The target is a bacterial 4Fe-4S ferredoxin-type domain-containing protein, with this sequence: MKRDEMEQEMLLKELAKCRSCRFCVDVCPTYQSYGGVESFSSYGRMQIIKHLLNGTLEFDDALTYCLYSCLQCRRCEVVCKSKGQNLDICELIQRGRRLLSARLARGGKHAKL

The starting design is a 63-residue minibinder: NFSPRKSRKRILKMMQEQLKTVTKEYKYLEKQGGKEYKEILEGLKLNIEDIELFIKVLKKLIN

The two are predicted to dock like this:
């Protein structure tokens, strides 16, 4: 059994706990810094990871920048605990980054970006 | 016209600039001291590690 397929299943299961309340959007520093674009919020990043892993989005440089611009500051987790589903959002983003990076590395010079 | 090497070089430059920014923020907050910055500093350190790993991947993919 492939280790990354197991990680994808576990990560998608955790991401599915998000009920899309979006309380984490307004508190995200990069959401405001990039002009109120949802993709630069923790909610947007979780959706990006979900759709990249399930194949409905194709990995490209714009989505890559959205994912790696996250500061890992945990402001989103505070509001998710008090008003949301208490997700470890920064951990989920880190796990998504690592899984996608490992897949890109395995594709070698034929990998798409 | 698709050019994966040019796209990867553009992303590499963006990630190197992001690494510089996060590293400056880390050093600034580390110098401020105070235990209230401990969790933020841990997050910035993890962020630095993620960016460094991705930069290594990009450098290997550039032809």
């Amino acid at each position: 059994m492939k280790r990354d397929e197991m990680e994808q299943e576990m990560l998608l299961k955790e991401l599915a706990k998000c009920r899309s309340c979006r309380f984490c959007v307004d508190v995200c520093p990069t959401y405001q810094s990039y002009g109120g674009v949802e993709s630069f919020s923790s909610y947007g990043r979780m959706q990006i990871i979900k759709h990249l892993l399930n194949g409905t989005l194709e990995f490209d440089d714009a989505l890559t920048y959205c994912l790696y611009s996250c500061l890992q500051c945990r402001r989103c987790e505070v509001v998710c605990k008090s008003k949301g589903q208490n997700l470890d959002i920064c951990e989920l983003i880190q796990r998504g980054r690592r899984l996608l990076s490992a897949r890109l590395a395995r594709g070698g010079k034929h990998a798409k970006l | 016209n698709f050019s994966p090497r040019k796209s990867r070089k553009r992303i590499l430059k963006m990630m190197q600039e992001q690494l510089k920014t996060v590293t400056k923020e880390y050093k600034y907050l580390e110098k401020q001291g105070g235990k209230e910055y401990k969790e933020i500093l841990e997050g910035l350190k993890l962020n630095i590690e993620d960016i460094e790993l991705f930069i290594k991947v990009l450098k290997k993919l550039i032809n």

The site comprises two helical stretches of the target, around Asp61 to Ser69 and Gln94 to Ala105, and the loops that follow them. In the starting design, the binder's first helix lies against the target's Asp61, Tyr65, Tyr68 and C-terminal tail. Its second helix runs from the target's Cys70 and Gln72, past Arg97 and Arg98, to Leu104 and Gly108. All structures and binding changes here are computed by a model, not measured.

## Variant 1: I11F + Y26F

The I11F + Y26F variant should bind the target less tightly than the starting design. The binder's Ile11 rests against the target's Asp61 and Leu113, whereas its Tyr26 makes no lasting contact. An aromatic ring may be too bulky at position 11, but the variant cannot be placed reliably, and neither mutation can be blamed alone.

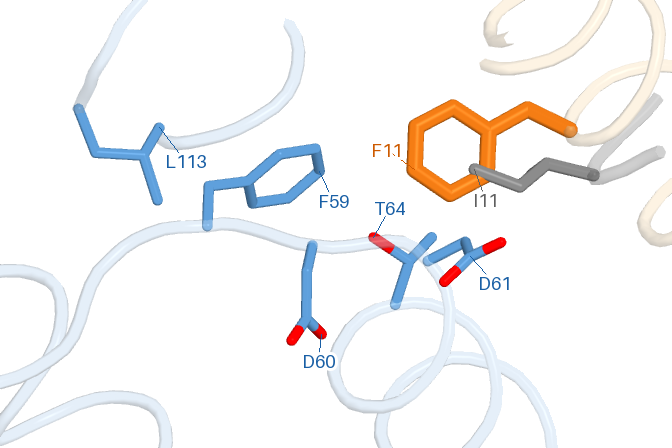
I11F is shown with the old side chain in gray, the new one in orange, and target residues including Asp61, Thr64 and Leu113 in blue. Only one of the repeated predictions is pictured each time, with dashes for its possible hydrogen bonds; the text follows the consensus of the predictions, so the two can differ.

## Variant 2: F54M

The binder with F54M is predicted to be comparable to the starting design, which is kept. Its Phe54, in the second helix, sits among the target's Thr64, Tyr68 and Leu104. Methionine might supply similar hydrophobic bulk, although the modelled complex is too uncertain to confirm this.

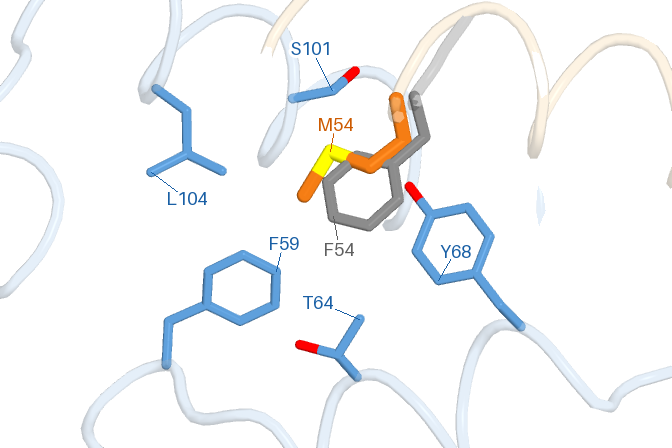
F54M is shown with the target's Thr64, Tyr68 and Leu104.

## Variant 3: L46Q + E49D

Once L46Q + E49D is introduced, the predicted interaction weakens. The binder's Leu46 and Glu49 only graze the target's Gln94 and Arg98, respectively. With no dependable placement of the variant, the loss goes unexplained, and the starting design remains the best so far.

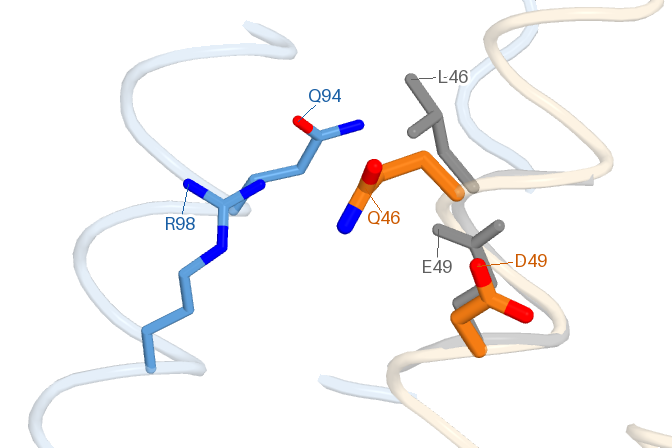
L46Q + E49D is shown with the target's Gln94 and Arg98.

## Variant 4: S7R + L53R

Here S7R + L53R raises predicted binding, and both mutations are carried forward. In the first helix, Ser7 only brushes the target's Asp61 and Leu113, whereas the longer Arg7 lies against Leu113. In the second, Arg53 keeps the contact that leucine made with the target's Arg98, despite bringing like charges together. The binder's Met14 also reaches the target's Thr64. Added packing may outweigh the repulsion, but the contributions cannot be separated.

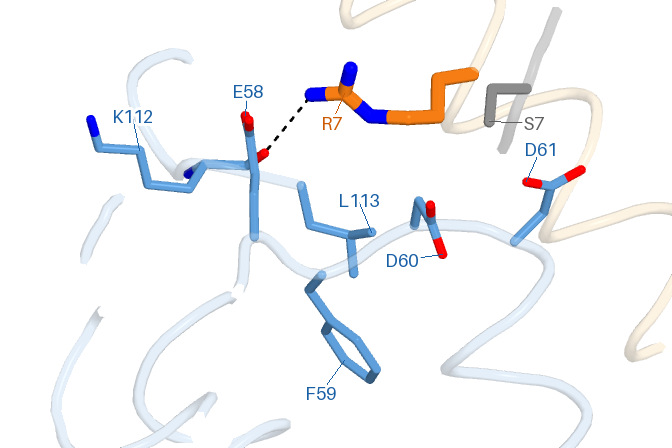
S7R is shown with the target's Asp60, Asp61, Lys112 and Leu113.

## Variant 5: L46G

With L46G, modelled binding improves on the best design so far, and the mutation is retained. The binder's Leu46 skims the target's Gln72 and Gln94, while glycine only just meets Gln94. Since glycine adds no contact and usually destabilizes helices, the benefit may come from relieving crowding.

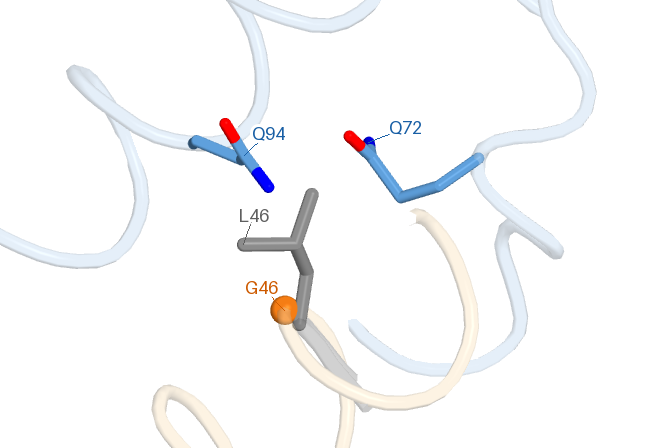
L46G is shown with the target's Gln72 and Gln94.

## Variant 6: I51Y + F54Q

The I51Y + F54Q variant should bind far less tightly than the best design so far. The binder's Ile51 lightly touches the target's Tyr68, and its Phe54 nestles among Thr64, Tyr68, Leu104 and Leu113. A polar amide plausibly suits this largely hydrophobic patch poorly, and tyrosine could add crowding. The variant's placement is uncertain, so both ideas remain conjecture.

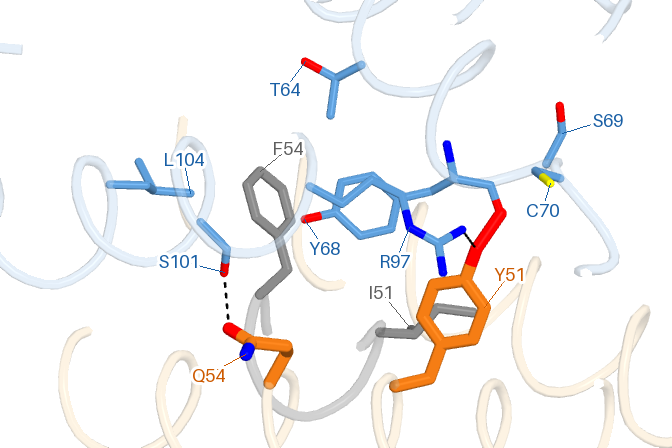
I51Y + F54Q is shown with the target's Thr64, Tyr68, Arg97 and Leu104.

## Variant 7: G43I

The binder with G43I is predicted to be much weaker than the best design so far. Even without a side chain, its Gly43 grazes the target's Leu71 and Gln72. A branched isoleucine probably has no room against this loop, though the model offers no trustworthy complex to check.

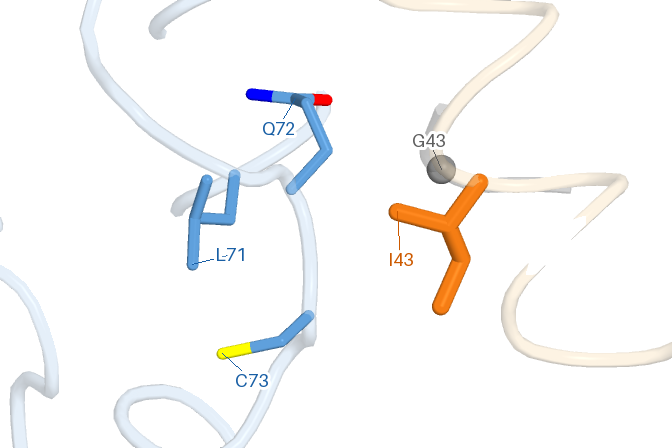
G43I is shown with the target's Leu71, Gln72 and Cys73.

## Variant 8: R53F

Once R53F is introduced, the computed interaction weakens sharply. Phenylalanine keeps Arg53's contacts with the target's Arg98 and Ser101, adds Ala102 and removes the like-charge pairing. The binder's Asp50 gains a salt bridge to the target's Arg98 but stops packing against Arg97, and its Val57 loses the target's Ser101. The rigid ring may disturb how the helix sits, although these mixed changes do not clearly explain so large a drop.

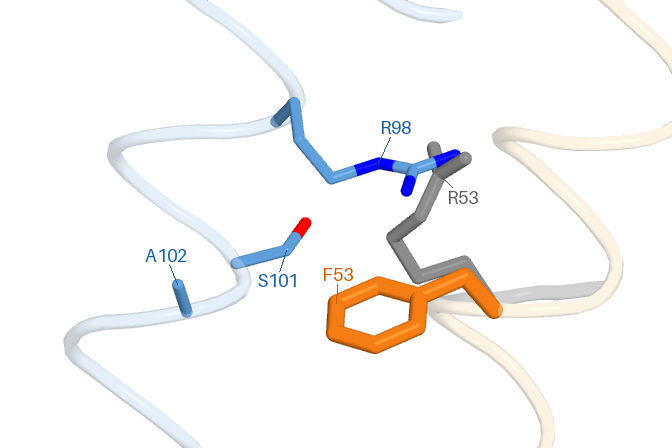
R53F is shown with the target's Arg98, Ser101 and Ala102.

## Variant 9: E42L

Here E42L keeps predicted binding about steady, and it is not adopted. The binder's Glu42 makes glancing contact with the target's Arg74, which leucine gives up, while the binder's Asp50 comes to rest against the target's Tyr68. The acid at this edge of the interface appears to contribute little in this design.

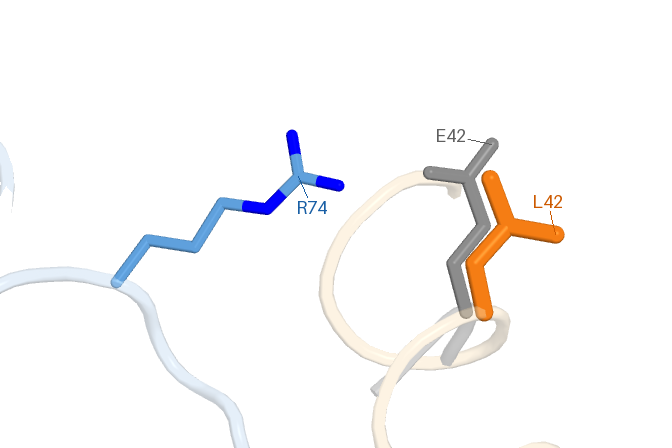
E42L is shown with the target's Arg74.

## Variant 10: G46Q

With G46Q, modelled binding deteriorates greatly relative to the best design so far. Glutamine presses against the target's Gln94, which glycine only brushes, but the binder's Phe54 loses the target's Leu113. Since glycine also outperforms leucine here, a side chain at position 46 may hold the helix away from its best fit.

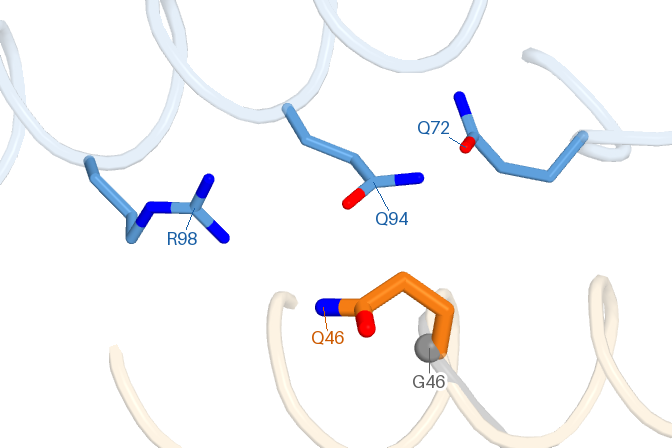
G46Q is shown with the target's Gln72, Gln94 and Arg98.

## Variant 11: I11M + L58I

The I11M + L58I variant should bind much less tightly than the best design so far. Met11 keeps isoleucine's contacts with the target's Asp61 and Leu113 and adds Thr64. At binder position 58, a faint contact shifts from the target's Leu113 to Leu104. Other contacts appear, but the binder's Val57 and Leu61 lose the target's Ser101 and Ala111, respectively. This suggests a poorer fit at the end of the second helix, attributable to neither mutation individually.

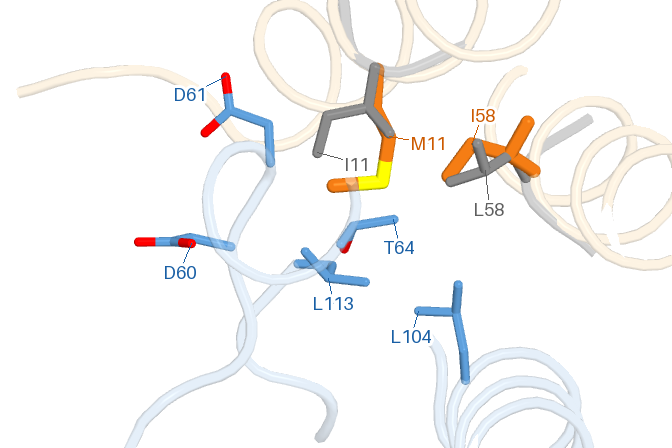
I11M + L58I is shown with the target's Asp61, Thr64, Leu104 and Leu113.

## Variant 12: N47S + L61Y

The binder with N47S + L61Y is expected to be far weaker than the best design so far. Its Asn47 hydrogen-bonds to the target's Arg97 and Cys70 backbone and lies against Gln72, while its Leu61 covers the target's Gly108 and Ala111. Serine may be too short for those bonds, or tyrosine too large for that loop. No reliable complex emerges to distinguish these possibilities.

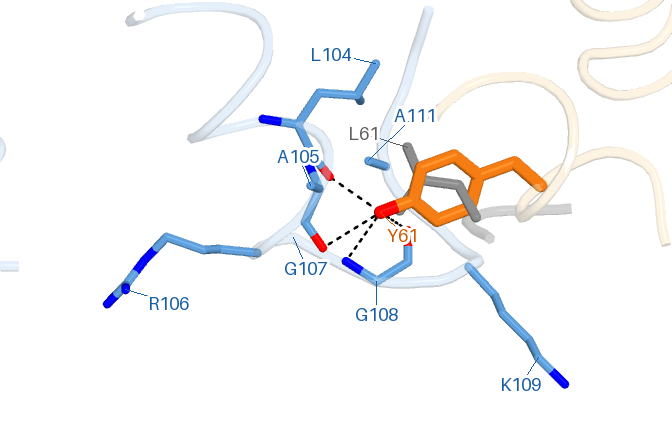
L61Y is shown with the target's Leu104, Ala105, Gly108 and Ala111.

## Variant 13: I40D

Once I40D is introduced, the predicted interaction strengthens, and this variant becomes the best design so far. Neither isoleucine nor aspartate at this second-helix position makes a persistent contact with the target. The like-charge approach between the binder's Arg53 and the target's Arg98 disappears. An indirect effect on shape or overall charge is possible, but the contacts do not establish a cause.

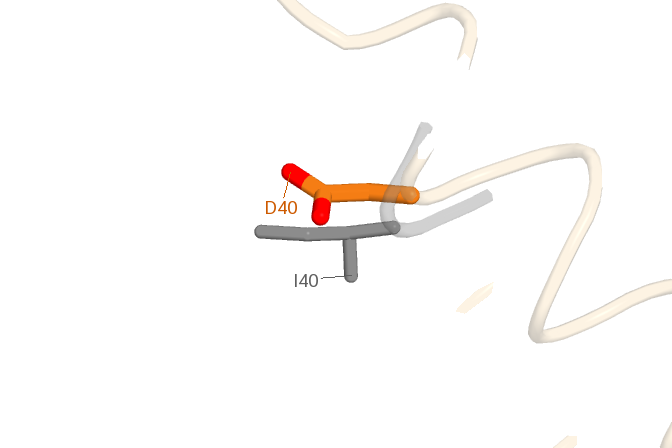
I40D is shown with no target residue close enough to be drawn.

## Variant 14: R8Q

Here R8Q lowers predicted binding substantially. The binder's Arg8 hydrogen-bonds to the backbone of the target's Lys109, Ala111 and Leu113, and also lies along Leu113. The shorter, neutral glutamine probably cannot hold this tail in the same way, although the variant's position on the target is unresolved.

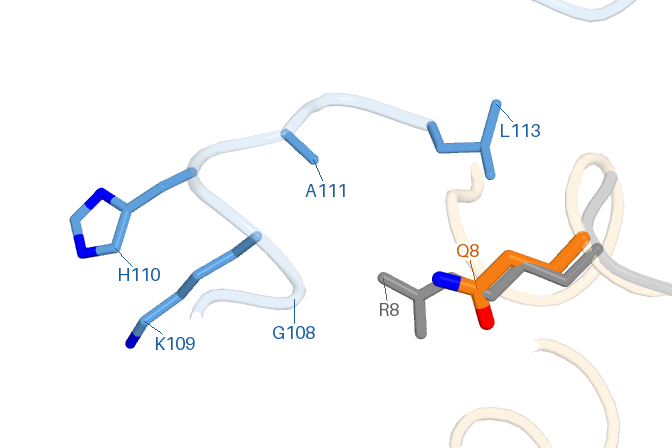
R8Q is shown with the target's Lys109, Ala111 and Leu113.

## Variant 15: I11N + F54M

With I11N + F54M, computed binding falls far below that of the best design so far. Asn11 keeps the target's Asp61 but trades Leu113 for Thr64. Met54 keeps the target's Tyr68 and gains Ser101, but loses Thr64, Leu104 and Leu113. The binder's Arg8 also stops packing against Leu113, and a salt bridge now present between its Glu42 and the target's Arg74 breaks. New contacts elsewhere on the first helix apparently do not compensate for the lost hydrophobic packing.

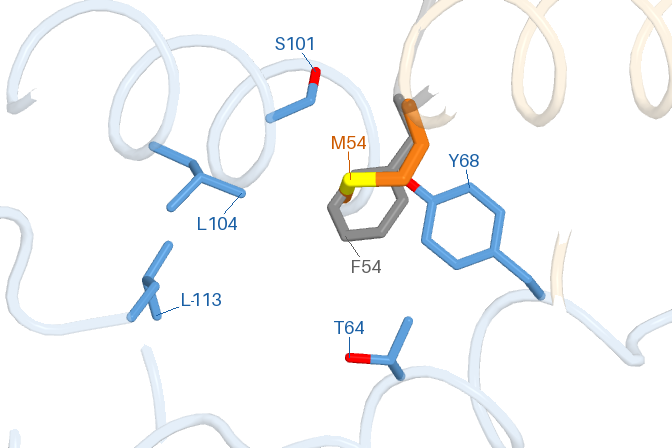
F54M is shown with the target's Thr64, Tyr68, Ser101, Leu104 and Leu113.

## Variant 16: R8K + E25R

The R8K + E25R variant should bind far less tightly than the best design so far. Lys8 keeps the positive charge but none of arginine's lasting contacts with the target's tail, and the binder's Glu42 again loses its salt bridge. Binder position 25 stays clear of the target with either residue. Its charge reversal may matter, but together with R8Q this suggests that position 8 needs arginine's broad, hydrogen-bonding guanidinium group.

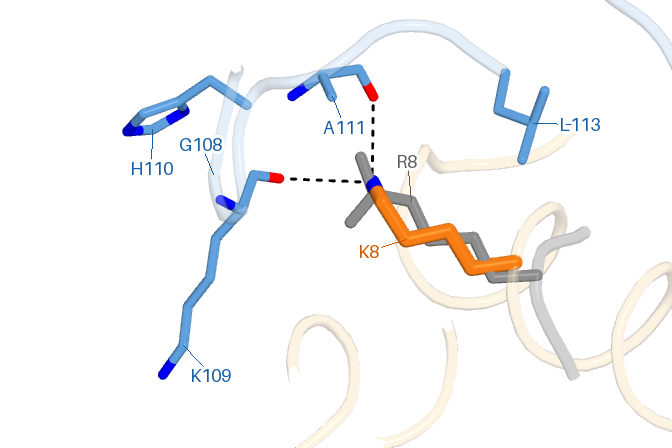
R8K is shown with the target's Lys109, Ala111 and Leu113.

## Variant 17: Q18N

The binder with Q18N is predicted to be much weaker than the best design so far. Both Gln18 and Asn18, in the first helix, hydrogen-bond to the backbone of the target's Tyr68. The shorter side chain might strain that bond, but the contacts themselves do not account for the loss.

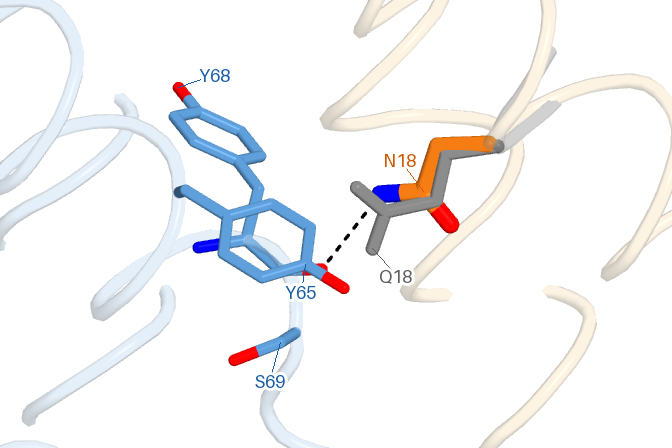
Q18N is shown with the target's Tyr65, Tyr68 and Ser69.

## Variant 18: I11N

Once I11N is introduced alone, the modelled interaction weakens markedly. Asparagine stays against the target's Asp61 but loses Leu113, and the binder's Glu42 no longer pairs with the target's Arg74. A large drop therefore does not require F54M. Since variants containing Phe11 or Met11 also fare worse, albeit alongside other mutations, isoleucine's shape may matter as well as its hydrophobicity.

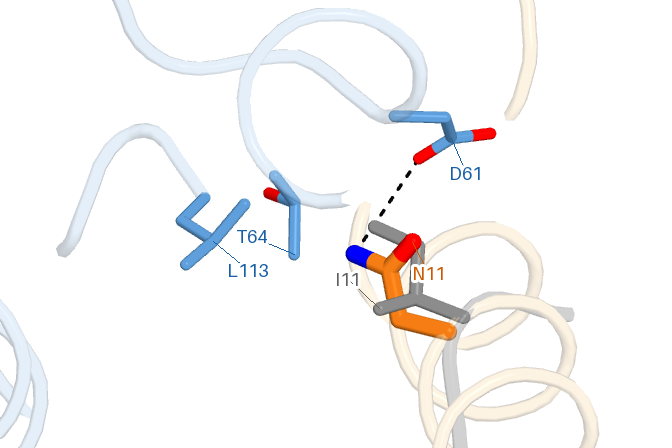
I11N is shown with the target's Asp61, Thr64 and Leu113.

## Final design and interface preferences

The best design overall is variant 13, which carries S7R + I40D + L46G + L53R. It is predicted to bind far better than the starting design, with a confidently modelled interface.

Its sequence is: NFSPRKRRKRILKMMQEQLKTVTKEYKYLEKQGGKEYKEDLEGLKGNIEDIERFIKVLKKLIN

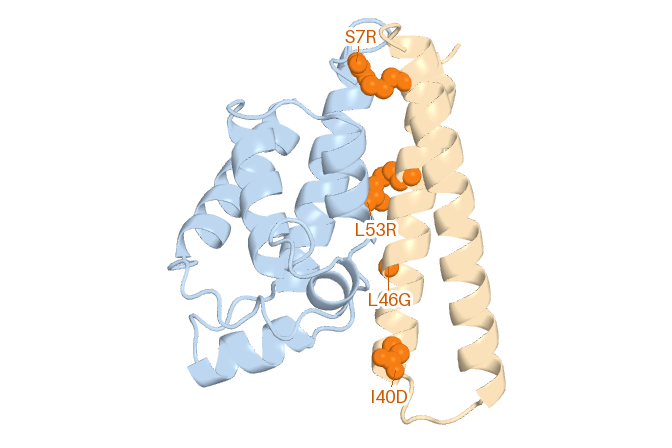
The final complex is shown with the target in pale blue, the binder in pale orange, and the side chains that differ from the start as orange spheres.

On the binder's first helix, the predictions favor arginine at position 8 to hold the backbone of the target's tail, isoleucine at 11 against the target's Leu113, and glutamine at 18 to reach the backbone of its Tyr68. The binder's Arg10 pairs with the target's Asp61, and its Met14 and Met15 cover the target's Tyr65 and Tyr68, though these binder positions are never varied.

On the second helix, they favor a large hydrophobic residue at 54, among the target's Thr64, Tyr68, Leu104 and Leu113. Phenylalanine is retained, and methionine alone appears comparable, with an uncertain structure. The binder's Val57 and Leu61 extend this packing, while its Asn47 and Asp50 provide polar partners for the target's Arg97, although none is tested singly. Glycine is preferred at binder positions 43 and 46, arginine over phenylalanine at 53, and aspartate over isoleucine at 40, outside the interface.

The predictions disfavor bulk facing the target's Leu71, Gln72 and Gln94, polar replacements in the hydrophobic patch, and shorter side chains at binder positions 8 and 18. Adding a contact or removing a like-charge pair does not by itself ensure better predicted binding.